A phenylalanine near the end of the last helix of small ribosomal subunit protein uS7c, from Thalassiosira pseudonana, is the landmark of this binding site. Around it lie an aromatic tail, a short stretch of strand and a helical face that runs from small, oily residues to charged ones.

The target sequence: MSRRNISKKRFPKADPTYNSYLVSLLVTRILKSGKKNLAQNIVNSAFDIIKSKTNEDPLVIFEKAIRNASPVVEVKARRIGGSTYQVPIEVSSFRATNLALRWIIQYSRQRVGRTMSIKLASEIIDTANDIGNTIKKKEETHKMADANKAFAHFRY

The starting design, an 80-residue minibinder: SKKEELKKIFEAQLKVYEEKAKEDPYFRKAYRLLKKKLKEFDKMSLDEQMKLVIQASNALVQLFQEPNEEIVEKLEKALE

Structure prediction before any mutation:
């Protein structure tokens, strides 16, 4: 019985180049149209740039970036008695990874740069160093949850 | 007491608004509206204090998603 049958959530296969499910998730999400070959080339080029700039294993840098960008808490809107409350909830590791990937891709696209590979590499390096717009977004998410901690008892 | 806890929460909310107000005019307008309510906070009933905290909370999330004048106008109407 495979692990895929135990959970409602889908886990993608490991990326063939780096044998990493995190890299596979990045490739899947970087292009809207599902052009996997183009997305793979963009990610591979970004990792080459990371290696060139840091002289470290790009997979290790990327994994650190995801860890740094992964939120532990967020707010969720919940309707109780006709009022809407912003309730702080813990973030699952699956959702935290997806948020981190979304933000890395989003803020990569907003950077100045000649190619998506350059922009993505720069954002990943910054995020691994705990700086940049992706980290700012994670910090804002935590600040929103902290500002609403009075509503924590409504999470269930 | 619950009133003391709510005041601490409201002050924490105001601090977040104040930090963003340095960068964003819509956060600044919302901060000004809510800061006026801080002077009245101790005189409010528990229900009024809770409603204010809820309103500040919901506006904060909306402004972080997309700062705009409509959100500030909705907050202003909800406060008075």
């Amino acid at each position: 019985m495979s692990r895929r049958n135990i959970s409602k959530k889908r886990f993608p296969k490991a990326d063939p180049t780096y044998n990493s499910y995190l890299v596979s998730l990045l490739v899947t999400r970087i292009l809207k149209s599902g052009k996997k070959n183009l997305a793979q080339n963009i990610v591979n080029s970004a990792f080459d740039i990371i290696k060139s700039k840091t002289n470290e294993d790009p997979l290790v840098i990327f994994e650190k970036a995801i860890r740094n960008a992964s939120p532990v808490v967020e707010v969720k809107a919940r309707r109780i008695g006709g009022s809407t409350y912003q309730v702080p909830i813990e973030v699952s590791s699956f959702r935290a990874t997806n948020l981190a990937l979304r933000w890395i891709i989003q803020y990569s696209r907003q950077r100045v740069g000649r190619t998506m590979s350059i922009k993505l590499a720069s954002e990943i390096i910054d995020t691994a160093n705990d700086i940049g717009n992706t980290i700012k977004k994670k910090e804002e998410t935590h600040k929103m949850a902290d500002a609403n901690k009075a509503f924590a008892h409504f999470r269930y | 007491s619950k009133k003391e806890e709510l005041k601490k929460i409201f002050e924490a909310q105001l601090k977040v608004y104040e930090e963003k107000a340095k960068e964003d005019p819509y956060f600044r307008k919302a901060y000004r509206l809510l800061k006026k309510k801080l002077k009245e906070f101790d005189k409010m009933s528990l229900d009024e204090q809770m409603k204010l905290v809820i309103q500040a909370s919901n506006a904060l999330v909306q402004l972080f998603q997309e700062p705009n004048e409509e959100i500030v106008e909705k907050l202003e109407k909800a406060l008075e």

Every structure and outcome here comes from a calculation of how good the interface looks, and none has been checked by experiment.

The binder meets the target with two helices. Helix 1 runs along the target's helix from Lys136 to Ala150, while helix 3 reaches the landmark Phe151, nearby Met144 and the strand from Thr84 to Gln86. Each round mutates the best design so far.

## Round 1: Position 16

What comes of changing valine 16 to isoleucine, in helix 1, where the valine only grazes the target's Lys143 and Ala147? Predicted affinity hardly moves, and the mutation is set aside. Ile16 does rest against Lys143, but the binder's Glu23 loses its salt bridge to target Lys136, so gains and losses may cancel.

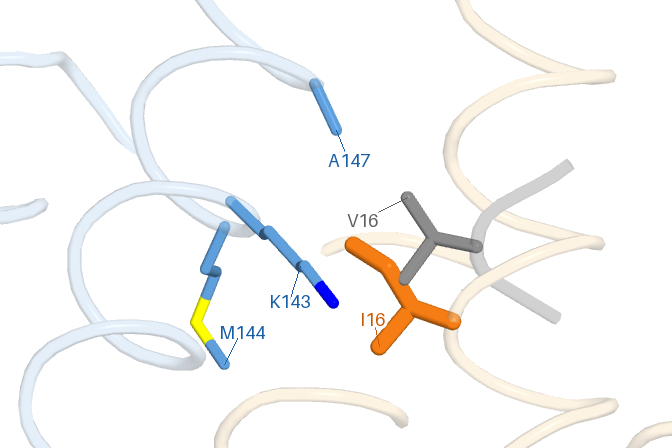
Valine 16 (gray) to isoleucine (orange), with the target's Lys143, Met144 and Ala147 in blue. In every panel, a dashed line is a polar contact in that particular model; the text goes by what most predictions agree on, which may be fewer bonds.

## Round 2: Positions 54, 61 and 78

How about isoleucine 54 to asparagine, valine 61 to phenylalanine and alanine 78 to isoleucine? In helix 3, Ile54 lies against the target's Tyr85 and Phe151, and Val61 against its Gln86 and Met144. Ala78, in helix 4, has no lasting contact.

The calculation is indifferent, so the starting design stays. Asn54 keeps both aromatic neighbors and hydrogen-bonds to the backbone of target Thr84, while Phe61 also reaches target Val75. The salt bridge to Lys136 disappears again, perhaps offsetting these additions.

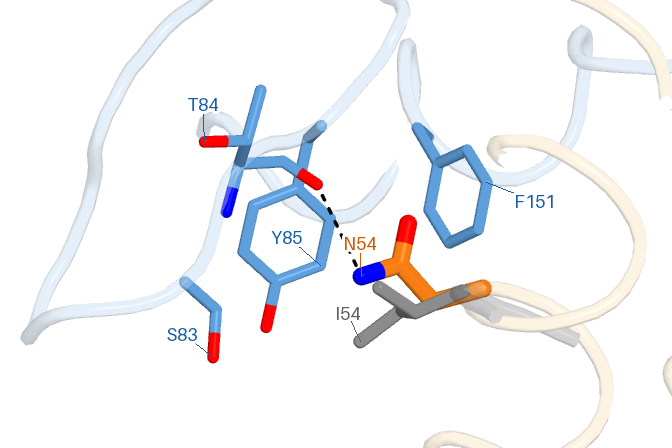
Isoleucine 54 to asparagine, beside the target's Thr84, Tyr85 and Phe151.

## Round 3: Positions 53, 61 and 64

What if helix 3 takes valine 53 to tryptophan, valine 61 to leucine and phenylalanine 64 to arginine? Val53 touches the target's Phe151, Val61 its Gln86 and Met144, and Phe64 its Glu140 and Met144. The predicted effect is strongly negative, and no reliable arrangement of the complex emerges. Tryptophan may crowd Phe151, or arginine may cover the oily Met144 poorly.

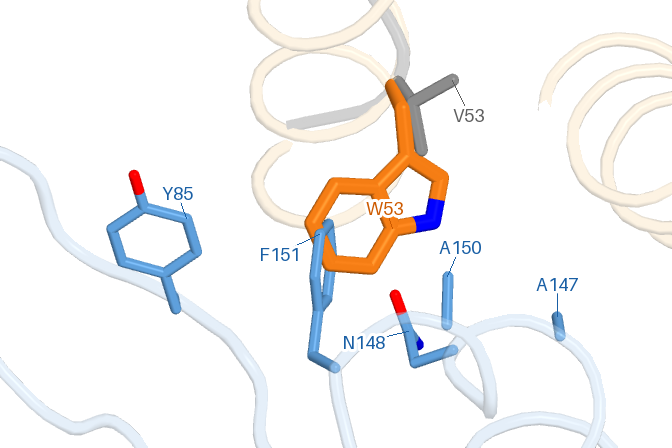
Valine 53 to tryptophan, overlaid on the earlier pose near the target's Tyr85, Asn148 and Phe151.

## Round 4: Positions 51, 61 and 64

How does the same helix respond to lysine 51 to glutamate, valine 61 to histidine and phenylalanine 64 to isoleucine? Lys51 has no regular partner, while the other two share the target's Met144. The trio is heavily disfavored by the calculation, which cannot place the binder with confidence. Poorer hydrophobic cover for Met144 is a possible cause.

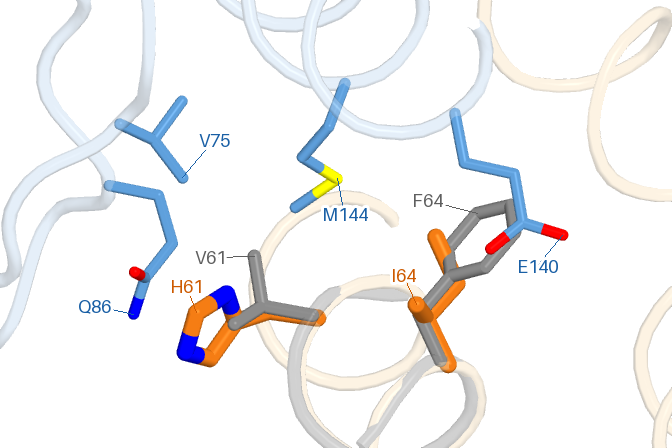
Valine 61 to histidine and phenylalanine 64 to isoleucine, with the target's Val75, Gln86, Glu140 and Met144.

## Round 5: Positions 13, 54 and 64

What follows from glutamine 13 to lysine, isoleucine 54 to phenylalanine and phenylalanine 64 to isoleucine? Gln13, in helix 1, hydrogen-bonds to the backbone of target Ala147. Ile54 meets the target's Tyr85 and Phe151, and Phe64 its Glu140 and Met144.

Predicted affinity decreases sharply, again without a trustworthy pose. This round and the previous two all remove Phe64, which suggests that its ring matters, though none isolates it.

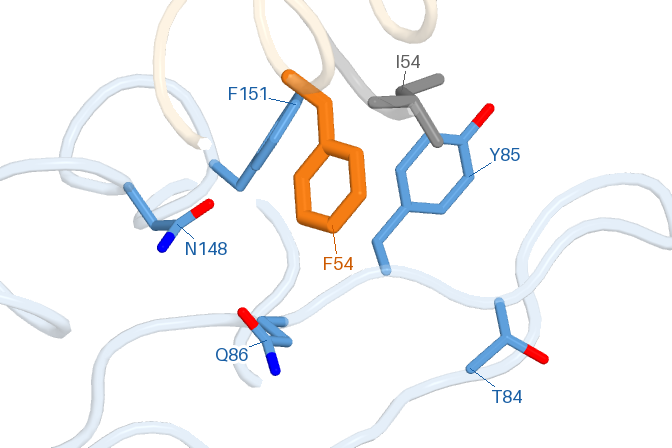
Isoleucine 54 to phenylalanine, among the target's Tyr85, Gln86, Asn148 and Phe151.

## Round 6: Position 13

What does glutamine 13 to phenylalanine do, given the glutamine's packing and hydrogen bond at target Ala147? Predicted affinity increases greatly, and this becomes the best design so far.

Phe13 gives up the hydrogen bond but lies across the target's Ala147 and Asn148. The start of helix 1 also gains contacts: Lys2 and Glu5 with target Phe154, and Leu6 with target Phe151. Alanine's tiny side chain probably leaves a shallow space that a flat ring fills better than a flexible amide.

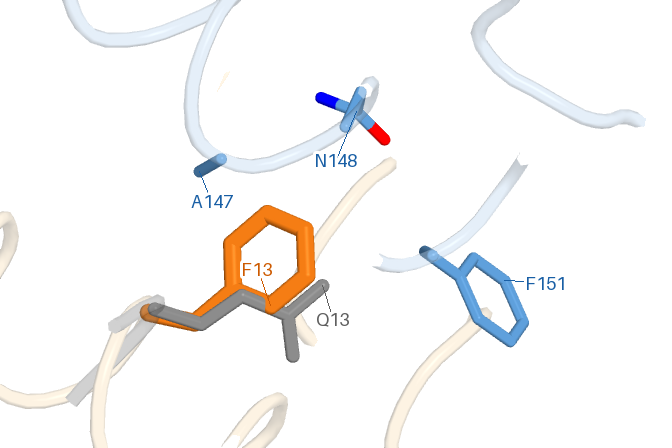
Glutamine 13 to phenylalanine, with the target's Ala147, Asn148 and Phe151.

## Round 7: Positions 5, 6 and 50

With Phe13 in place, what of glutamate 5 to isoleucine, leucine 6 to phenylalanine and methionine 50 to glutamate? All three old residues touch target Phe154. Leu6 and helix 3's Met50 also meet target Phe151, and Met50 reaches Arg155 in the tail.

The calculation strongly disfavors the set. Ile5 and Phe6 make no lasting contact, and Glu50 merely brushes the target's Tyr85 and Phe151. The hydrophobic cluster around the tail seems to come apart.

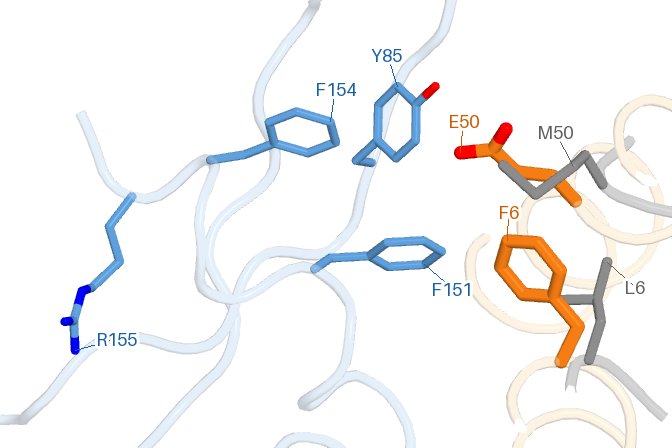
Methionine 50 to glutamate and leucine 6 to phenylalanine, near the target's Tyr85, Phe151, Phe154 and Arg155.

## Round 8: Position 16 again

How does valine 16 to isoleucine fare alongside Phe13, in a design where the valine has no steady partner? The predicted effect is neutral, and valine stays. Ile16 reaches target Lys143 as before, but touching a flexible lysine apparently adds little by itself.

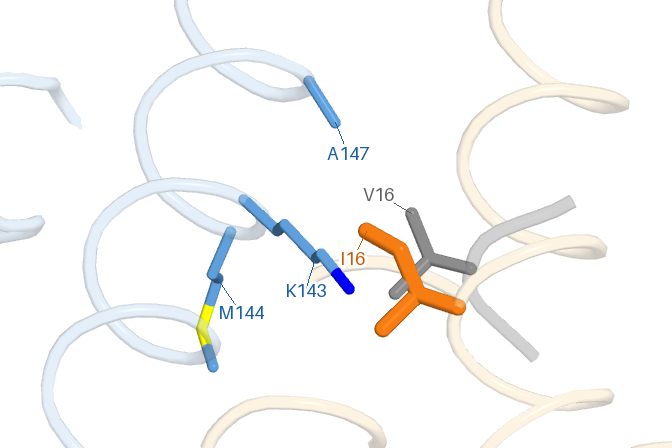
Valine 16 to isoleucine, facing the target's Lys143, Met144 and Ala147.

## Round 9: Position 60

What happens with leucine 60 to glycine, which removes a helix 3 side chain resting on target Met144? Predicted affinity holds about level, and the mutation is not kept. Gly60 scarcely reaches Met144, and the binder's Phe64 leaves it too. New contacts may compensate, including a backbone hydrogen bond between Phe64 and target Lys137.

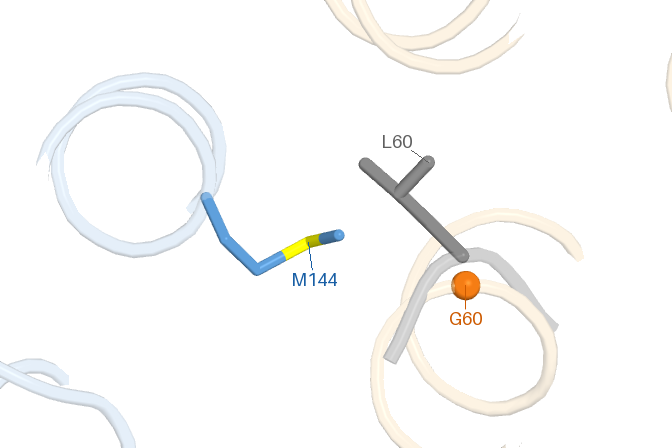
Leucine 60 to glycine, next to the target's Met144.

## Round 10: Positions 53, 54 and 58

What about three new rings: valine 53 to phenylalanine, isoleucine 54 to histidine and asparagine 58 to histidine? Val53 and Ile54 share target Phe151, while Asn58 hydrogen-bonds to the target's Gln86 and the backbone of its Thr84.

There is a large decrease in predicted affinity. Phe53 and His54 retain their partners, but His58 bonds only to Gln86, and binder Glu19 loses a salt bridge to target Lys143. Crowding and the missing backbone bond could both contribute.

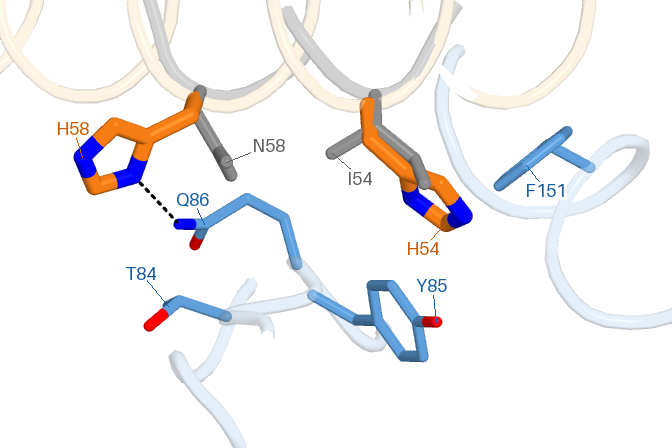
Isoleucine 54 and asparagine 58 to histidine, with the target's Thr84, Tyr85, Gln86 and Phe151.

## Round 11: Positions 13, 17 and 54

Where do phenylalanine 13 to glutamine, tyrosine 17 to phenylalanine and isoleucine 54 to valine lead? Phe13 covers the target's Ala147 and Asn148, Tyr17 has no stable contact, and Ile54 meets the target's Tyr85 and Phe151.

The predicted effect is negative and large. Val54 keeps its neighbors, but Gln13 touches only Ala147, and the contacts gained in round 6 vanish. That mirror image makes the loss of Phe13 the likeliest cause.

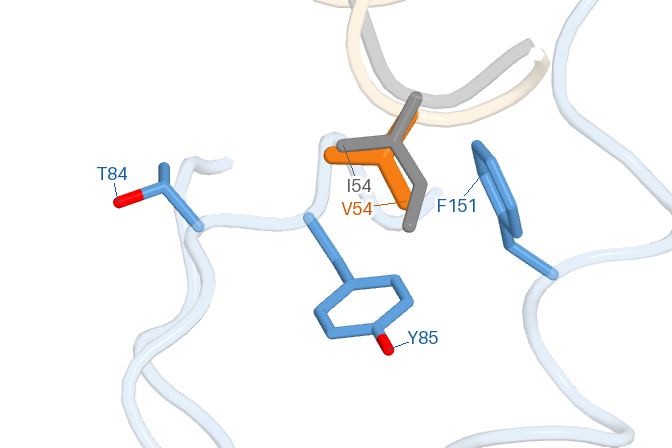
Isoleucine 54 to valine, beside the target's Thr84, Tyr85 and Phe151.

## Round 12: Position 61

Does valine 61 to alanine matter, where the valine sits against the target's Gln86 and Met144? The calculation sees little difference, so valine remains. Ala61 still touches both. Since phenylalanine was also accommodated in round 2, this position appears relaxed about size.

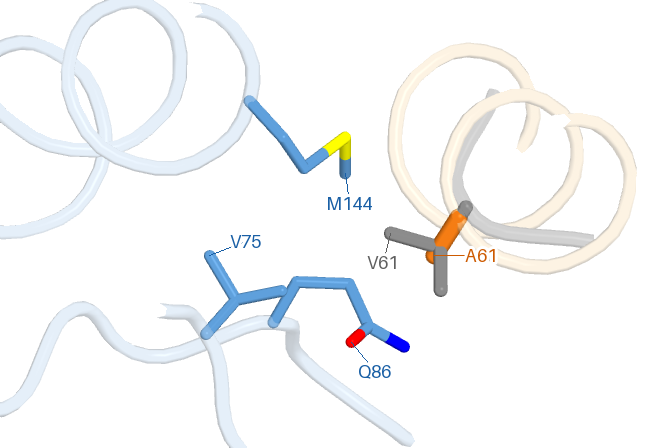
Valine 61 to alanine, with the target's Val75, Gln86 and Met144.

## Round 13: Positions 2, 6 and 64

What is the effect of lysine 2 to phenylalanine, leucine 6 to methionine and phenylalanine 64 to methionine? Lys2 touches the target's Phe154, Leu6 its Phe151 and Phe154, and Phe64 its Glu140 and Met144. Predicted affinity decreases steeply. Yet every replacement keeps the same partners, so the contacts do not explain the result.

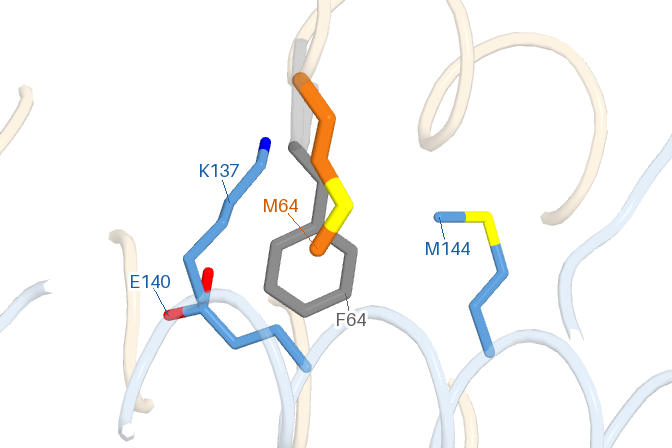
Phenylalanine 64 to methionine, near the target's Lys137, Glu140 and Met144.

## Round 14: Positions 5, 46 and 64

How do glutamate 5 to lysine, leucine 46 to phenylalanine and phenylalanine 64 to glutamate play out? Glu5 leans on target Phe154, which helix 3's Leu46 just skims, and Phe64 covers the target's Glu140 and Met144.

This combination is strongly disfavored by the calculation. The binder shifts, and none of the new side chains holds a contact. Glu64 may be repelled by Glu140, besides being a poor match for methionine.

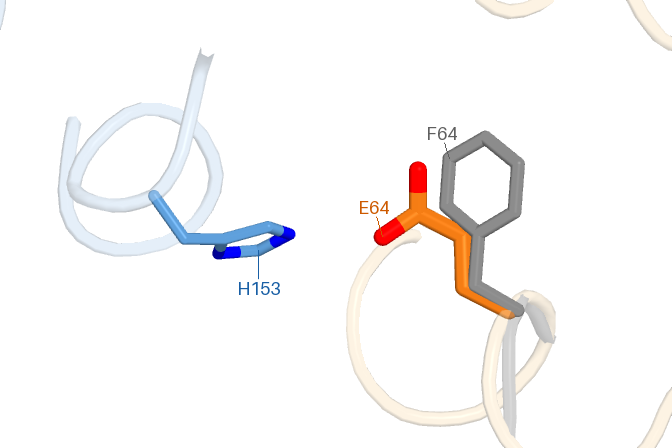
Phenylalanine 64 to glutamate, with the old binder overlaid on the new pose and the target's His153 shown.

## Round 15: Position 6

What does leucine 6 to phenylalanine do alone, where the leucine nestles against the target's Phe151 and Phe154? It has a large negative predicted effect. Phe6 holds neither ring, binder Lys2 and Glu5 lose Phe154, and binder Ile9 loses Phe151. A rigid ring probably fits this space badly, which could suffice to explain round 7.

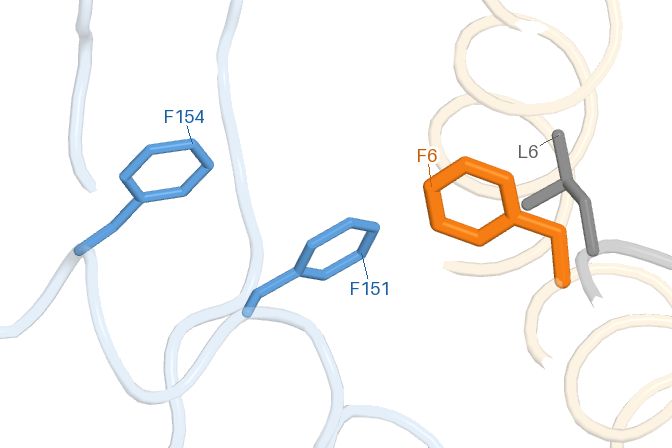
Leucine 6 to phenylalanine, with the target's Phe151 and Phe154.

## Round 16: Position 58

And asparagine 58 to threonine, replacing the amide that bonds to the target's Thr84 backbone and Gln86? Predicted affinity decreases. Thr58 makes neither hydrogen bond and only grazes the strand. Though polar, threonine is probably too short to bridge the gap.

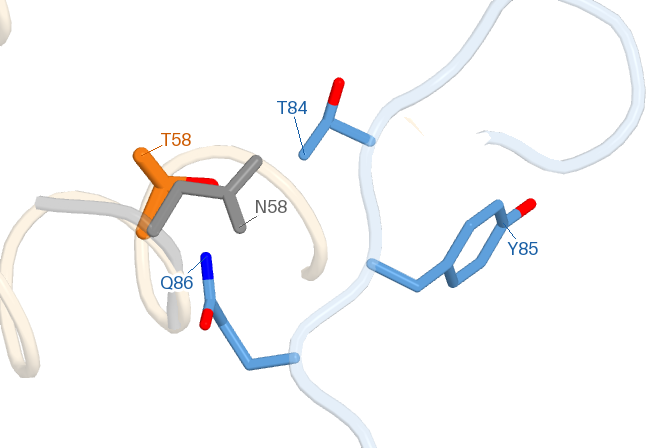
Asparagine 58 to threonine, opposite the target's Thr84, Tyr85 and Gln86.

## Round 17: Positions 12, 16 and 61

What comes of combining alanine 12 to leucine, valine 16 to isoleucine and valine 61 to alanine? Ala12 and Val16, in helix 1, lack steady partners, while Val61 meets the target's Gln86 and Met144. The predicted effect is positive, and all three join Phe13 in the best design so far.

Leu12 settles on the target's Ala147, Ile16 on its Lys143 and Ala61 on its Gln86. The latter two mutations were neutral singly, so the gain may come from Leu12's added cover or from the combination.

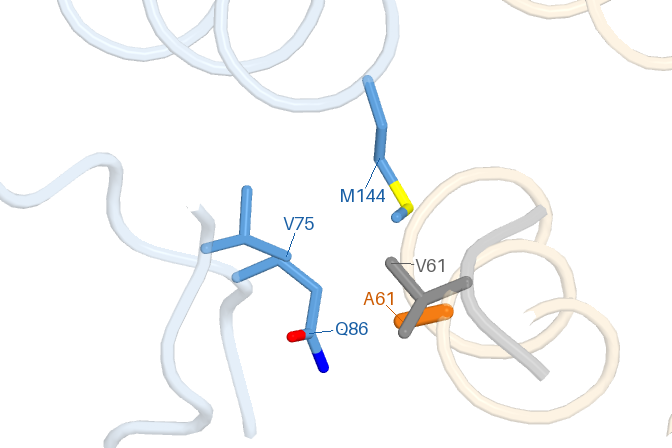
Valine 61 to alanine, near the target's Val75, Gln86 and Met144.

## Round 18: Positions 53, 55 and 66

What about valine 53 to threonine, glutamine 55 to isoleucine and glutamate 66 to lysine? Val53 touches target Phe151, while Gln55 in helix 3 and Glu66 in a loop have no regular contact. Predicted affinity is essentially unchanged, and none is kept. Thr53, shaped much like valine, still meets Phe151 and the other two stay unengaged, which likely explains the tie.

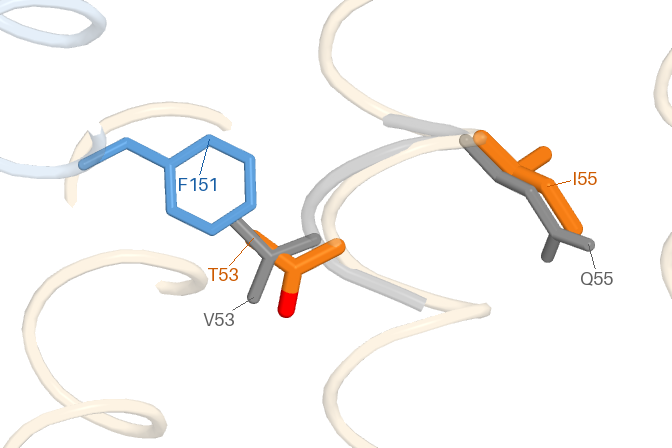
Valine 53 to threonine and glutamine 55 to isoleucine, with the target's Phe151.

## What the target wants

The best design overall comes from round 17. It carries Leu12, Phe13, Ile16 and Ala61, has a confidently modelled interface, and is strongly favored over the start by the calculation.

Its sequence: SKKEELKKIFELFLKIYEEKAKEDPYFRKAYRLLKKKLKEFDKMSLDEQMKLVIQASNALAQLFQEPNEEIVEKLEKALE

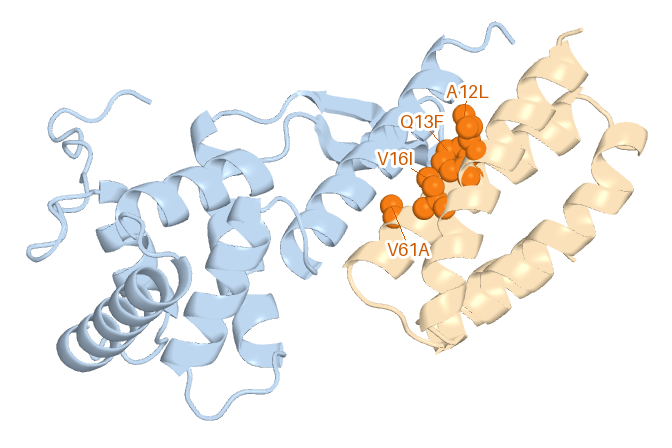
The final complex, with the target in pale blue, the binder in pale orange and the side chains that differ from the start as orange spheres.

The predictions favor a hydrophobic stripe on binder helix 1: an aromatic ring at 13 over the target's Ala147 and Asn148, flanked by Leu12 and Ile16, and leucine at 6 against the target's Phe151 and Phe154. On helix 3 they favor asparagine at 58, with the reach to hydrogen-bond to the target's strand. Keeping Met50 by the aromatic tail and Phe64 over target Met144 also looks wise, though that evidence comes only from combined mutations.

Binder positions 60 and 61 tolerate small side chains, and 53 and 54 can accept polar ones of similar size. The calculation disfavors phenylalanine at 6 and threonine at 58, as well as every tested combination that puts a ring at 53 or 54 or a charge at 50 or 64. Even beside an aromatic patch, a new ring seems to help only where there is room for it.